Changing an antibody Fv against a Lactobacillus DUF2922 protein

The target, a DUF2922 domain-containing protein from Lactobacillus (possibly one domain of it): MNKVLKLIFNNSKGKTSVITLHNPKSVDADTAKAAMQKIIDANIFDNAEINPYATIVGAKYYETQSTPIFDAE

The starting antibody Fv: VH: QVQLQQSGPGLVKPSQTLSLTCGISGDSVSNTGSAWNWLRQSPSRGLEWLGRTFYKSKWINDYAVSMKSRITINPDTSRNQFSLQLNSVTPEDTAVYYCARRGGIGGGRGHTAFDVWGRGTLVTVSS VL: QSVLTQPPSASGTPGQRVTISCSGSSSFIGYGGANWYQQVPGKPPKLLIYYANKRPSGVSDRFSGSKSGTSASLAISGLQSEDEADYYCEAFDILNGEFVFGGGTKLTVL

A model of the two together, with the target as the first chain:
């Protein structure tokens, strides 16, 4: 029901930094890697202290569902 | 002060190659703090990013998906310039073409936006 | 046909405040915000606002930018006749790795 795509990076200090995309199109691994590399190369989040998207860690979907036990009629 | 000077022909026949050059003063094409872009603008399509070249440990080229089968952008470090070649043009490629810098990369000079523009070159694709 | 949506026109009278919207999605505006450019007829675009709300040196503080969710906004206070121009928003398409522009807004100063 609720599905997000998480693009997972390490920042320039080695800590995790995540971009979360809502209502994502289905992507394969090669497409996700290419997009993530373009984010790194674009350096659009200019912060001289920390580059939040320095290296690629991975990409994954997260899904959440609720299953009703009971609904009042 | 960074300035960009464009050159190239304003008329190209269909199926030929459009070629433009952008000279850089006040910055270096190999400066790792900058990326070098081509864009175009037409009444029907508005303002479009076509691609870029930049140096980050090696030369990197990124092209718009719609253009990548026809476009080449090359740096020339000896002349401090970068070029655009667009193959197999049609009248739909008629536009004003701009070169532009995106600066401020890695804390470099300028801003991480198209902060310096050439004056534009009208290219008409017509028989 | 632009993936960033701007109203095609806007207007105001001298001294008024005008806002121009730019609507996209989280993959365009949510992480990087939008950049804004002014284009006077016959001239190249000029950077007004970068990184959603920052002004380059030499740009009047009458220009300001903001973002909220999947939308960005350019505000022009104390409207002047020389503000009559086309205004474009620009953002990075995270999934395609491309810079994209809005369709532009023609601002008329009445």

The target site comprised a strand from Val18 to His22, a helix bearing Lys38, Ile39, Asp41 and Ala42, and a loop from Asn43 to Glu49. At the start, the heavy chain met the end of the helix, while the light chain covered hydrophobic residues from all three elements. Numbering is sequential along each chain, and binder residues are marked heavy or light. All structures and binding outcomes here were computed, not measured.

1. Light Leu95→Phe, applied to the starting design, yielded a predicted binder equivalent to it. In CDR-L3, the leucine had rested against target Leu21, and the ring also reached target Lys25 and Val27. The wider contact brought no evident benefit, so leucine stayed.

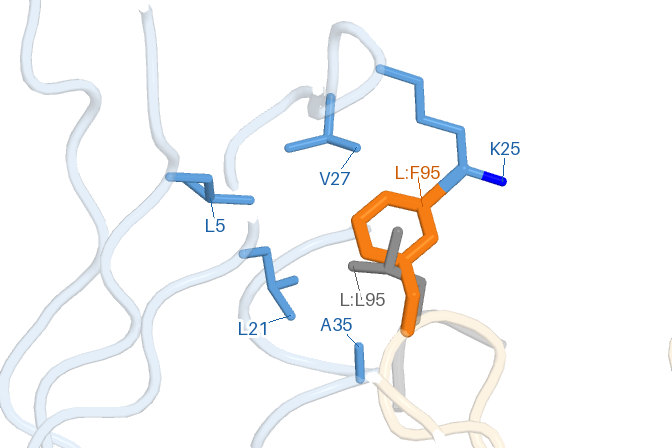
Light Leu95→Phe, with the old side chain in gray, the new in orange, and target residues including Leu21, Lys25 and Val27 in blue. Only one of the repeated predictions is pictured each time, with dashes for its possible hydrogen bonds; a bond that most other predictions lack is treated as absent in the text.

2. The binder bearing light Tyr31→Thr was predicted to stick as well as the running best. This CDR-L1 tyrosine had lain against target Ile19 and hydrogen-bonded to the backbone of target Thr20. The threonine could not be placed reliably, leaving the tie unexplained, and the change was dropped.

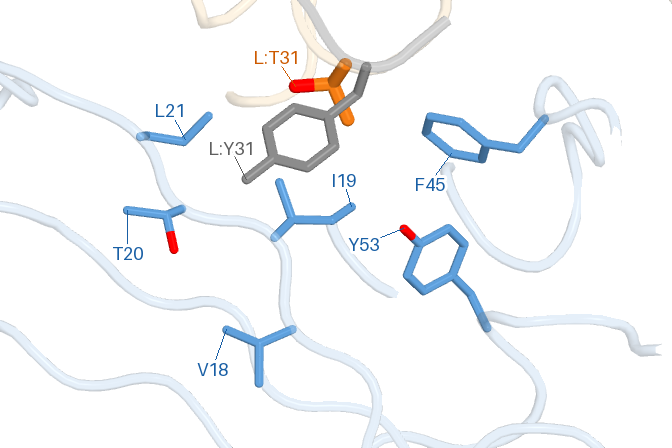
Light Tyr31→Thr, with target Ile19, Thr20, Phe45 and Tyr53.

3. A change was made to the binder: light Asn96→Thr. Computed binding was unchanged. The CDR-L3 asparagine had made a backbone hydrogen bond to target Lys38, which threonine only grazed. That bond seemed dispensable, but the running best stood.

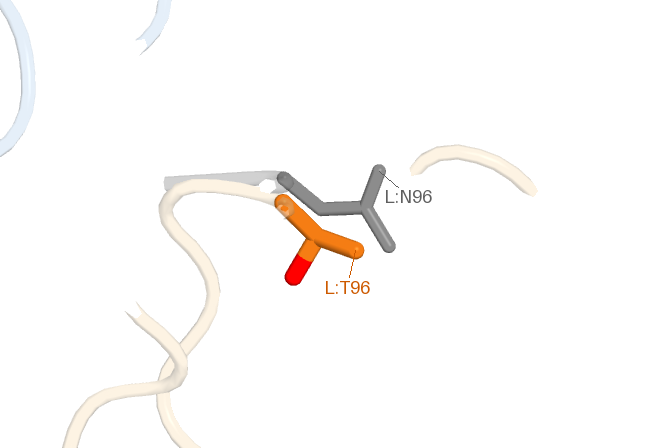
Light Asn96→Thr, with no target residue near enough to draw.

4. The light Asn96→Ser variant's modelled grip was no tighter or looser than before. Serine's placement was uncertain, so the fate of the bond to target Lys38 was unclear. Neither small hydroxyl side chain offered an advantage, and asparagine remained.

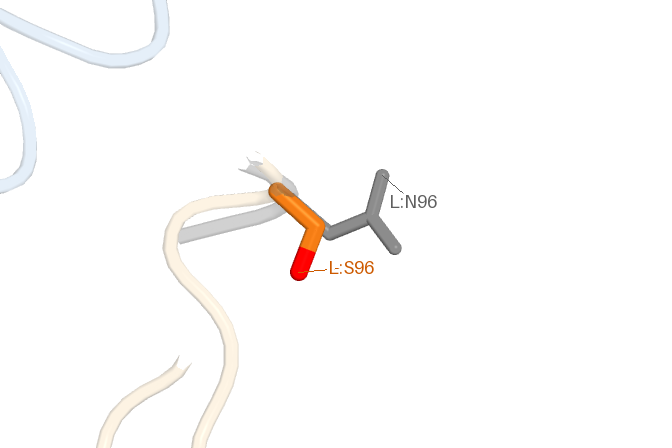
Light Asn96→Ser, with no target residue in drawing range.

5. Light Leu95→Ala yielded a binder expected to match the running best. Alanine's methyl group scarcely reached target Leu21, where leucine had packed. Since both enlarging and trimming this side chain were neutral, it probably contributed little. Leucine was retained.

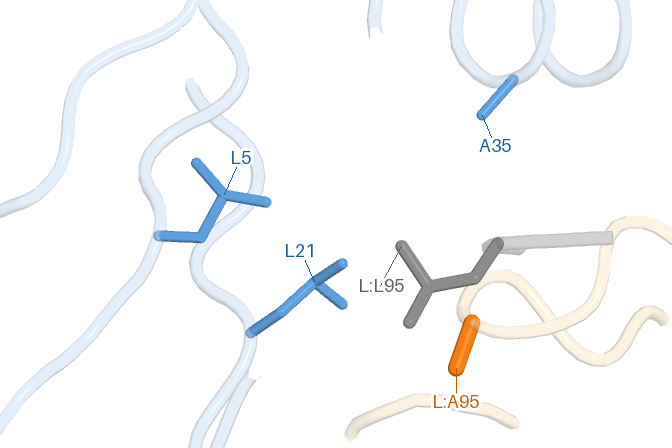
Light Leu95→Ala, with target Leu5, Leu21 and Ala35.

6. The binder bearing heavy His111→Arg was predicted to stick better than the running best. The CDR-H3 histidine had made no consistent contact. Arginine hydrogen-bonded to the backbone of target Asp41 and Ala42, and its own backbone bonded to that of target Asn43. A long, positive hydrogen-bond donor plausibly suited the exposed carbonyls at the helix end. The pose also shifted: heavy Arg109 gained a salt bridge to target Asp46, while heavy Ile105 left target Asn43. This candidate became the running best.

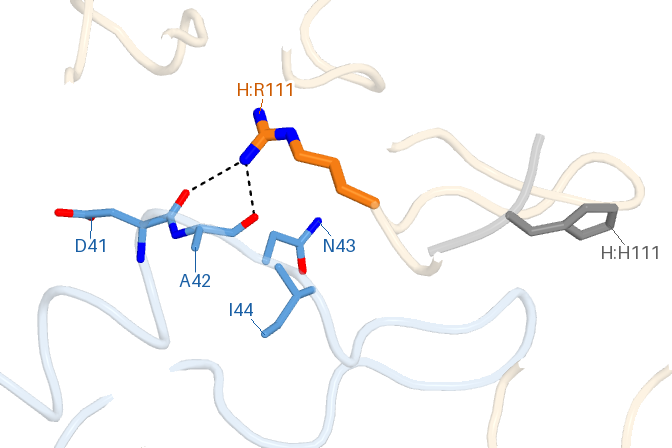
Heavy His111→Arg, with the old binder laid onto the new pose beside target Asp41, Ala42, Asn43 and Ile44.

7. The next change was light Phe28→Glu, and the computed outcome was a decline in binding. Neither residue held a stable target contact, but light Tyr51 lost its hydrogen bond to the backbone of target Phe45 and its packing against target Asn47. Swapping a ring for a charge may have unsettled CDR-L1 and its neighbours. The change was discarded.

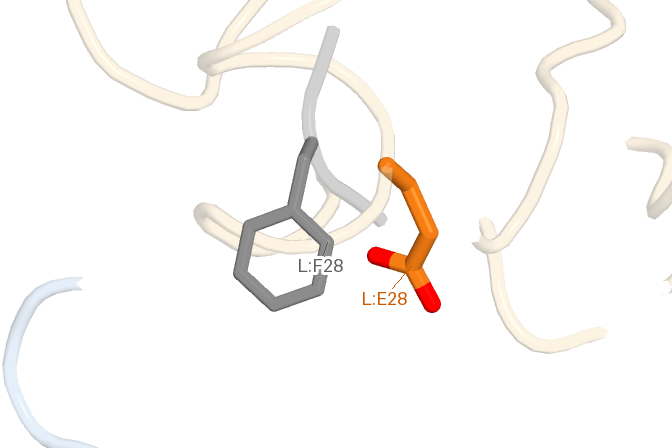
Light Phe28→Glu, with the old binder laid onto the new pose and no target residue close enough to show.

8. The light Tyr31→Trp variant's predicted grip was the same as before. Tryptophan kept contact with target Ile19, reached target Ile39, Phe45 and Tyr53, and hydrogen-bonded to the last of these. It gave up the bond to the target Thr20 backbone, so gains and losses may have cancelled. Tyrosine stayed.

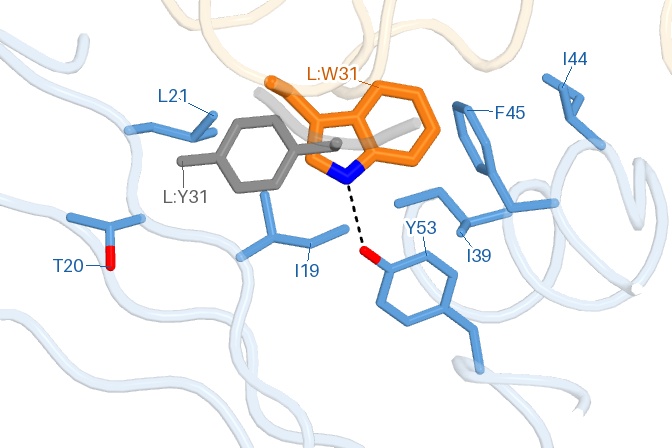
Light Tyr31→Trp, with target Ile19, Thr20, Ile39, Phe45 and Tyr53.

9. Light Phe99→Val yielded a binder computed to be equivalent to the running best. The CDR-L3 ring had touched target Ile44, and the shorter valine lost that contact. Heavy Arg102 now packed against the same isoleucine, perhaps compensating. The change was not kept.

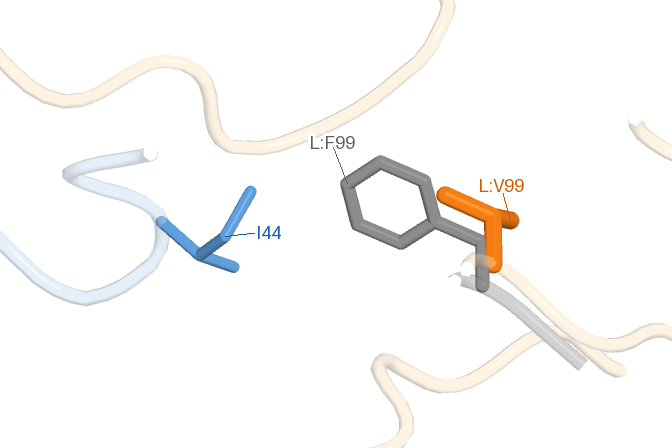
Light Phe99→Val, with target Ile44.

10. The binder bearing light Gly30→Glu was expected to stick better than the running best. The CDR-L1 glycine had no lasting contact, and glutamate merely brushed target Thr20, too little to explain the gain. Elsewhere, light Phe28 met target Ile39 and light Phe92 met target Lys38 and Ala42, while some heavy-chain packing on target Asp41 and Asp46 was lost. Replacing a flexible glycine may have steadied the loop. The change was carried forward with heavy Arg111.

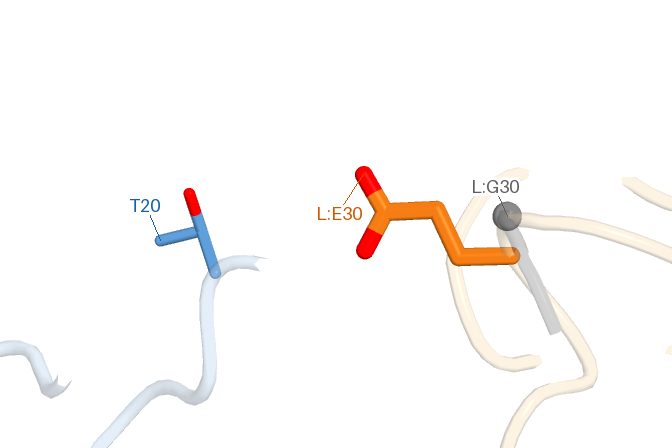
Light Gly30→Glu, with target Thr20.

11. A change was made in CDR-L3: light Gly97→Ser. The predicted outcome for binding was a decline. Serine packed against target Lys38, which glycine had only skimmed, but light Phe28 lost target Ile19, Ile39 and Phe45. Even a small side chain here may have nudged the light chain off that hydrophobic surface. Glycine was retained.

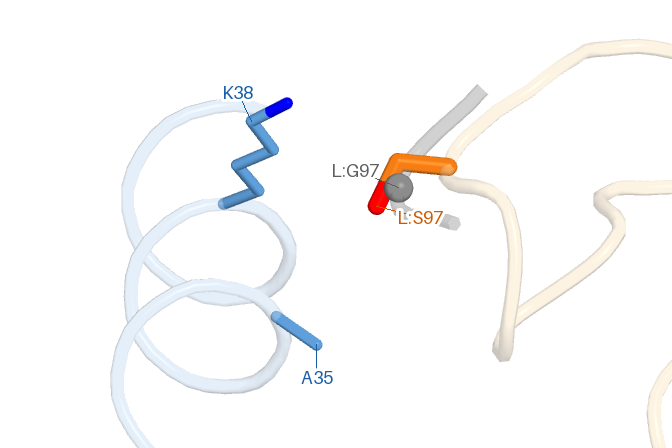
Light Gly97→Ser, with target Ala35 and Lys38.

12. The heavy Arg52→Tyr variant's modelled grip was tighter than before. In CDR-H2, tyrosine preserved arginine's packing against target Ala42 and added a hydrogen bond to its backbone. Heavy Asp62, in the framework, gained a salt bridge to target Lys38, although heavy Lys56 lost its bridge to target Asp41. The new bond at the helix end, and less positive charge near the target lysine, could both have helped. This candidate became the running best.

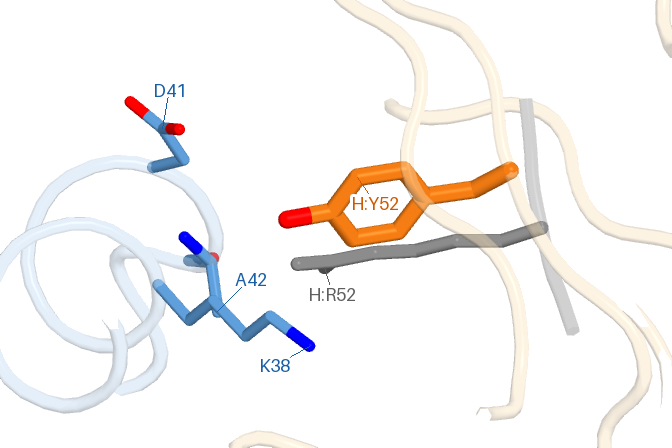
Heavy Arg52→Tyr, with target Lys38, Asp41 and Ala42.

13. Heavy Arg111→Ile yielded a binder predicted to be looser. Isoleucine's side chain cannot donate hydrogen bonds, and the links to the backbone of target Asp41 and Asn43 vanished. The pose moved, and heavy Tyr52 lost its hold on target Ala42. This suggested that arginine anchored the region, and it was kept.

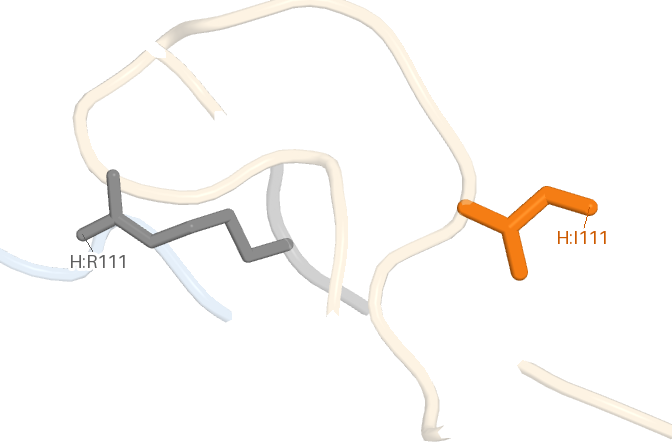
Heavy Arg111→Ile, with the old binder laid onto the new pose and no target residue within drawing distance.

14. The binder bearing light Leu95→Tyr was computed to stick as well as the running best. Like phenylalanine earlier, tyrosine extended the contact from target Leu21 to target Lys25 and Val27. That patch again appeared to offer little, and leucine remained.

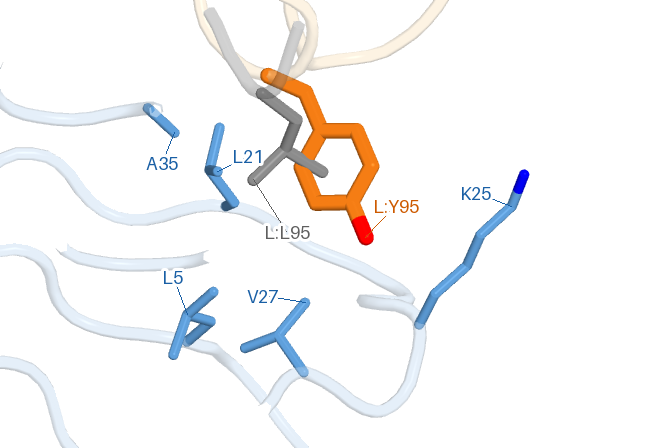
Light Leu95→Tyr, with target Leu21, Lys25 and Val27.

15. A change was made in CDR-L1: light Ile29→Leu. Predicted binding stayed level. Neither isomer engaged the target consistently. Heavy Arg109 gained hydrogen bonds with target Asn43 and Glu49, possibly offset by heavy Lys68 approaching the like-charged target Lys38 and by light Leu95 leaving target Leu21. The change was dropped.

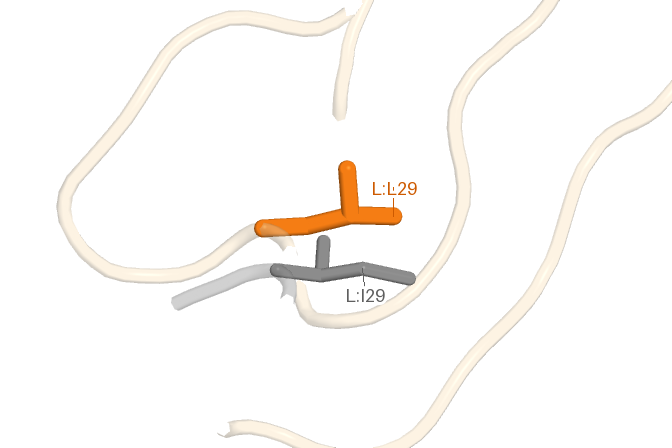
Light Ile29→Leu, with no target residue near enough to appear.

The best design overall was candidate 12, carrying heavy His111→Arg + light Gly30→Glu + heavy Arg52→Tyr. It was predicted to bind far better than the start, with moderate confidence in its modelled interface.

Its sequence: VH: QVQLQQSGPGLVKPSQTLSLTCGISGDSVSNTGSAWNWLRQSPSRGLEWLGYTFYKSKWINDYAVSMKSRITINPDTSRNQFSLQLNSVTPEDTAVYYCARRGGIGGGRGRTAFDVWGRGTLVTVSS VL: QSVLTQPPSASGTPGQRVTISCSGSSSFIEYGGANWYQQVPGKPPKLLIYYANKRPSGVSDRFSGSKSGTSASLAISGLQSEDEADYYCEAFDILNGEFVFGGGTKLTVL

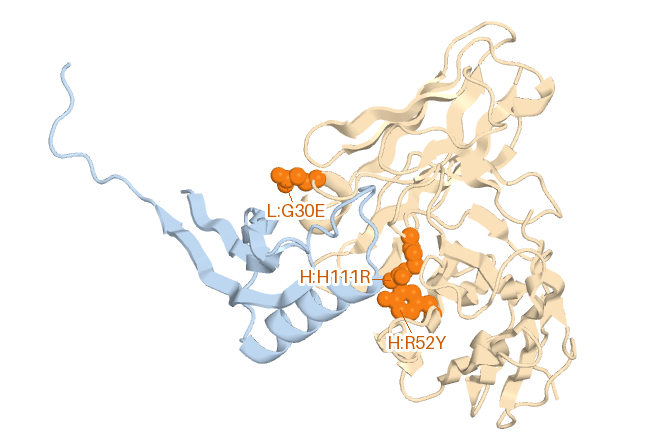
The final complex, with the target in pale blue, the binder in pale orange, and side chains that differ from the start as orange spheres.

On this target, the predictions favored side chains able to donate hydrogen bonds to the backbone at the helix end: arginine at heavy 111 for target Asp41, and tyrosine at heavy 52 for target Ala42. Beside them, light Tyr31, Tyr51, Phe92 and Ile94 covered the hydrophobic surface formed by target Ile19, Leu21, Ile39, Ile44 and Phe45. Salt bridges joined heavy Asp62 to target Lys38 and light Lys54 to target Asp46, though neither was tested directly. Glutamate was preferred to glycine at light 30, probably for an indirect reason.

The predictions disfavored isoleucine at heavy 111, glutamate in place of light Phe28, and serine in place of light Gly97. They were indifferent to the changes tried at light 29, 31, 95, 96 and 99, and larger rings at light 31 and 95 touched more of the target without improving predicted binding.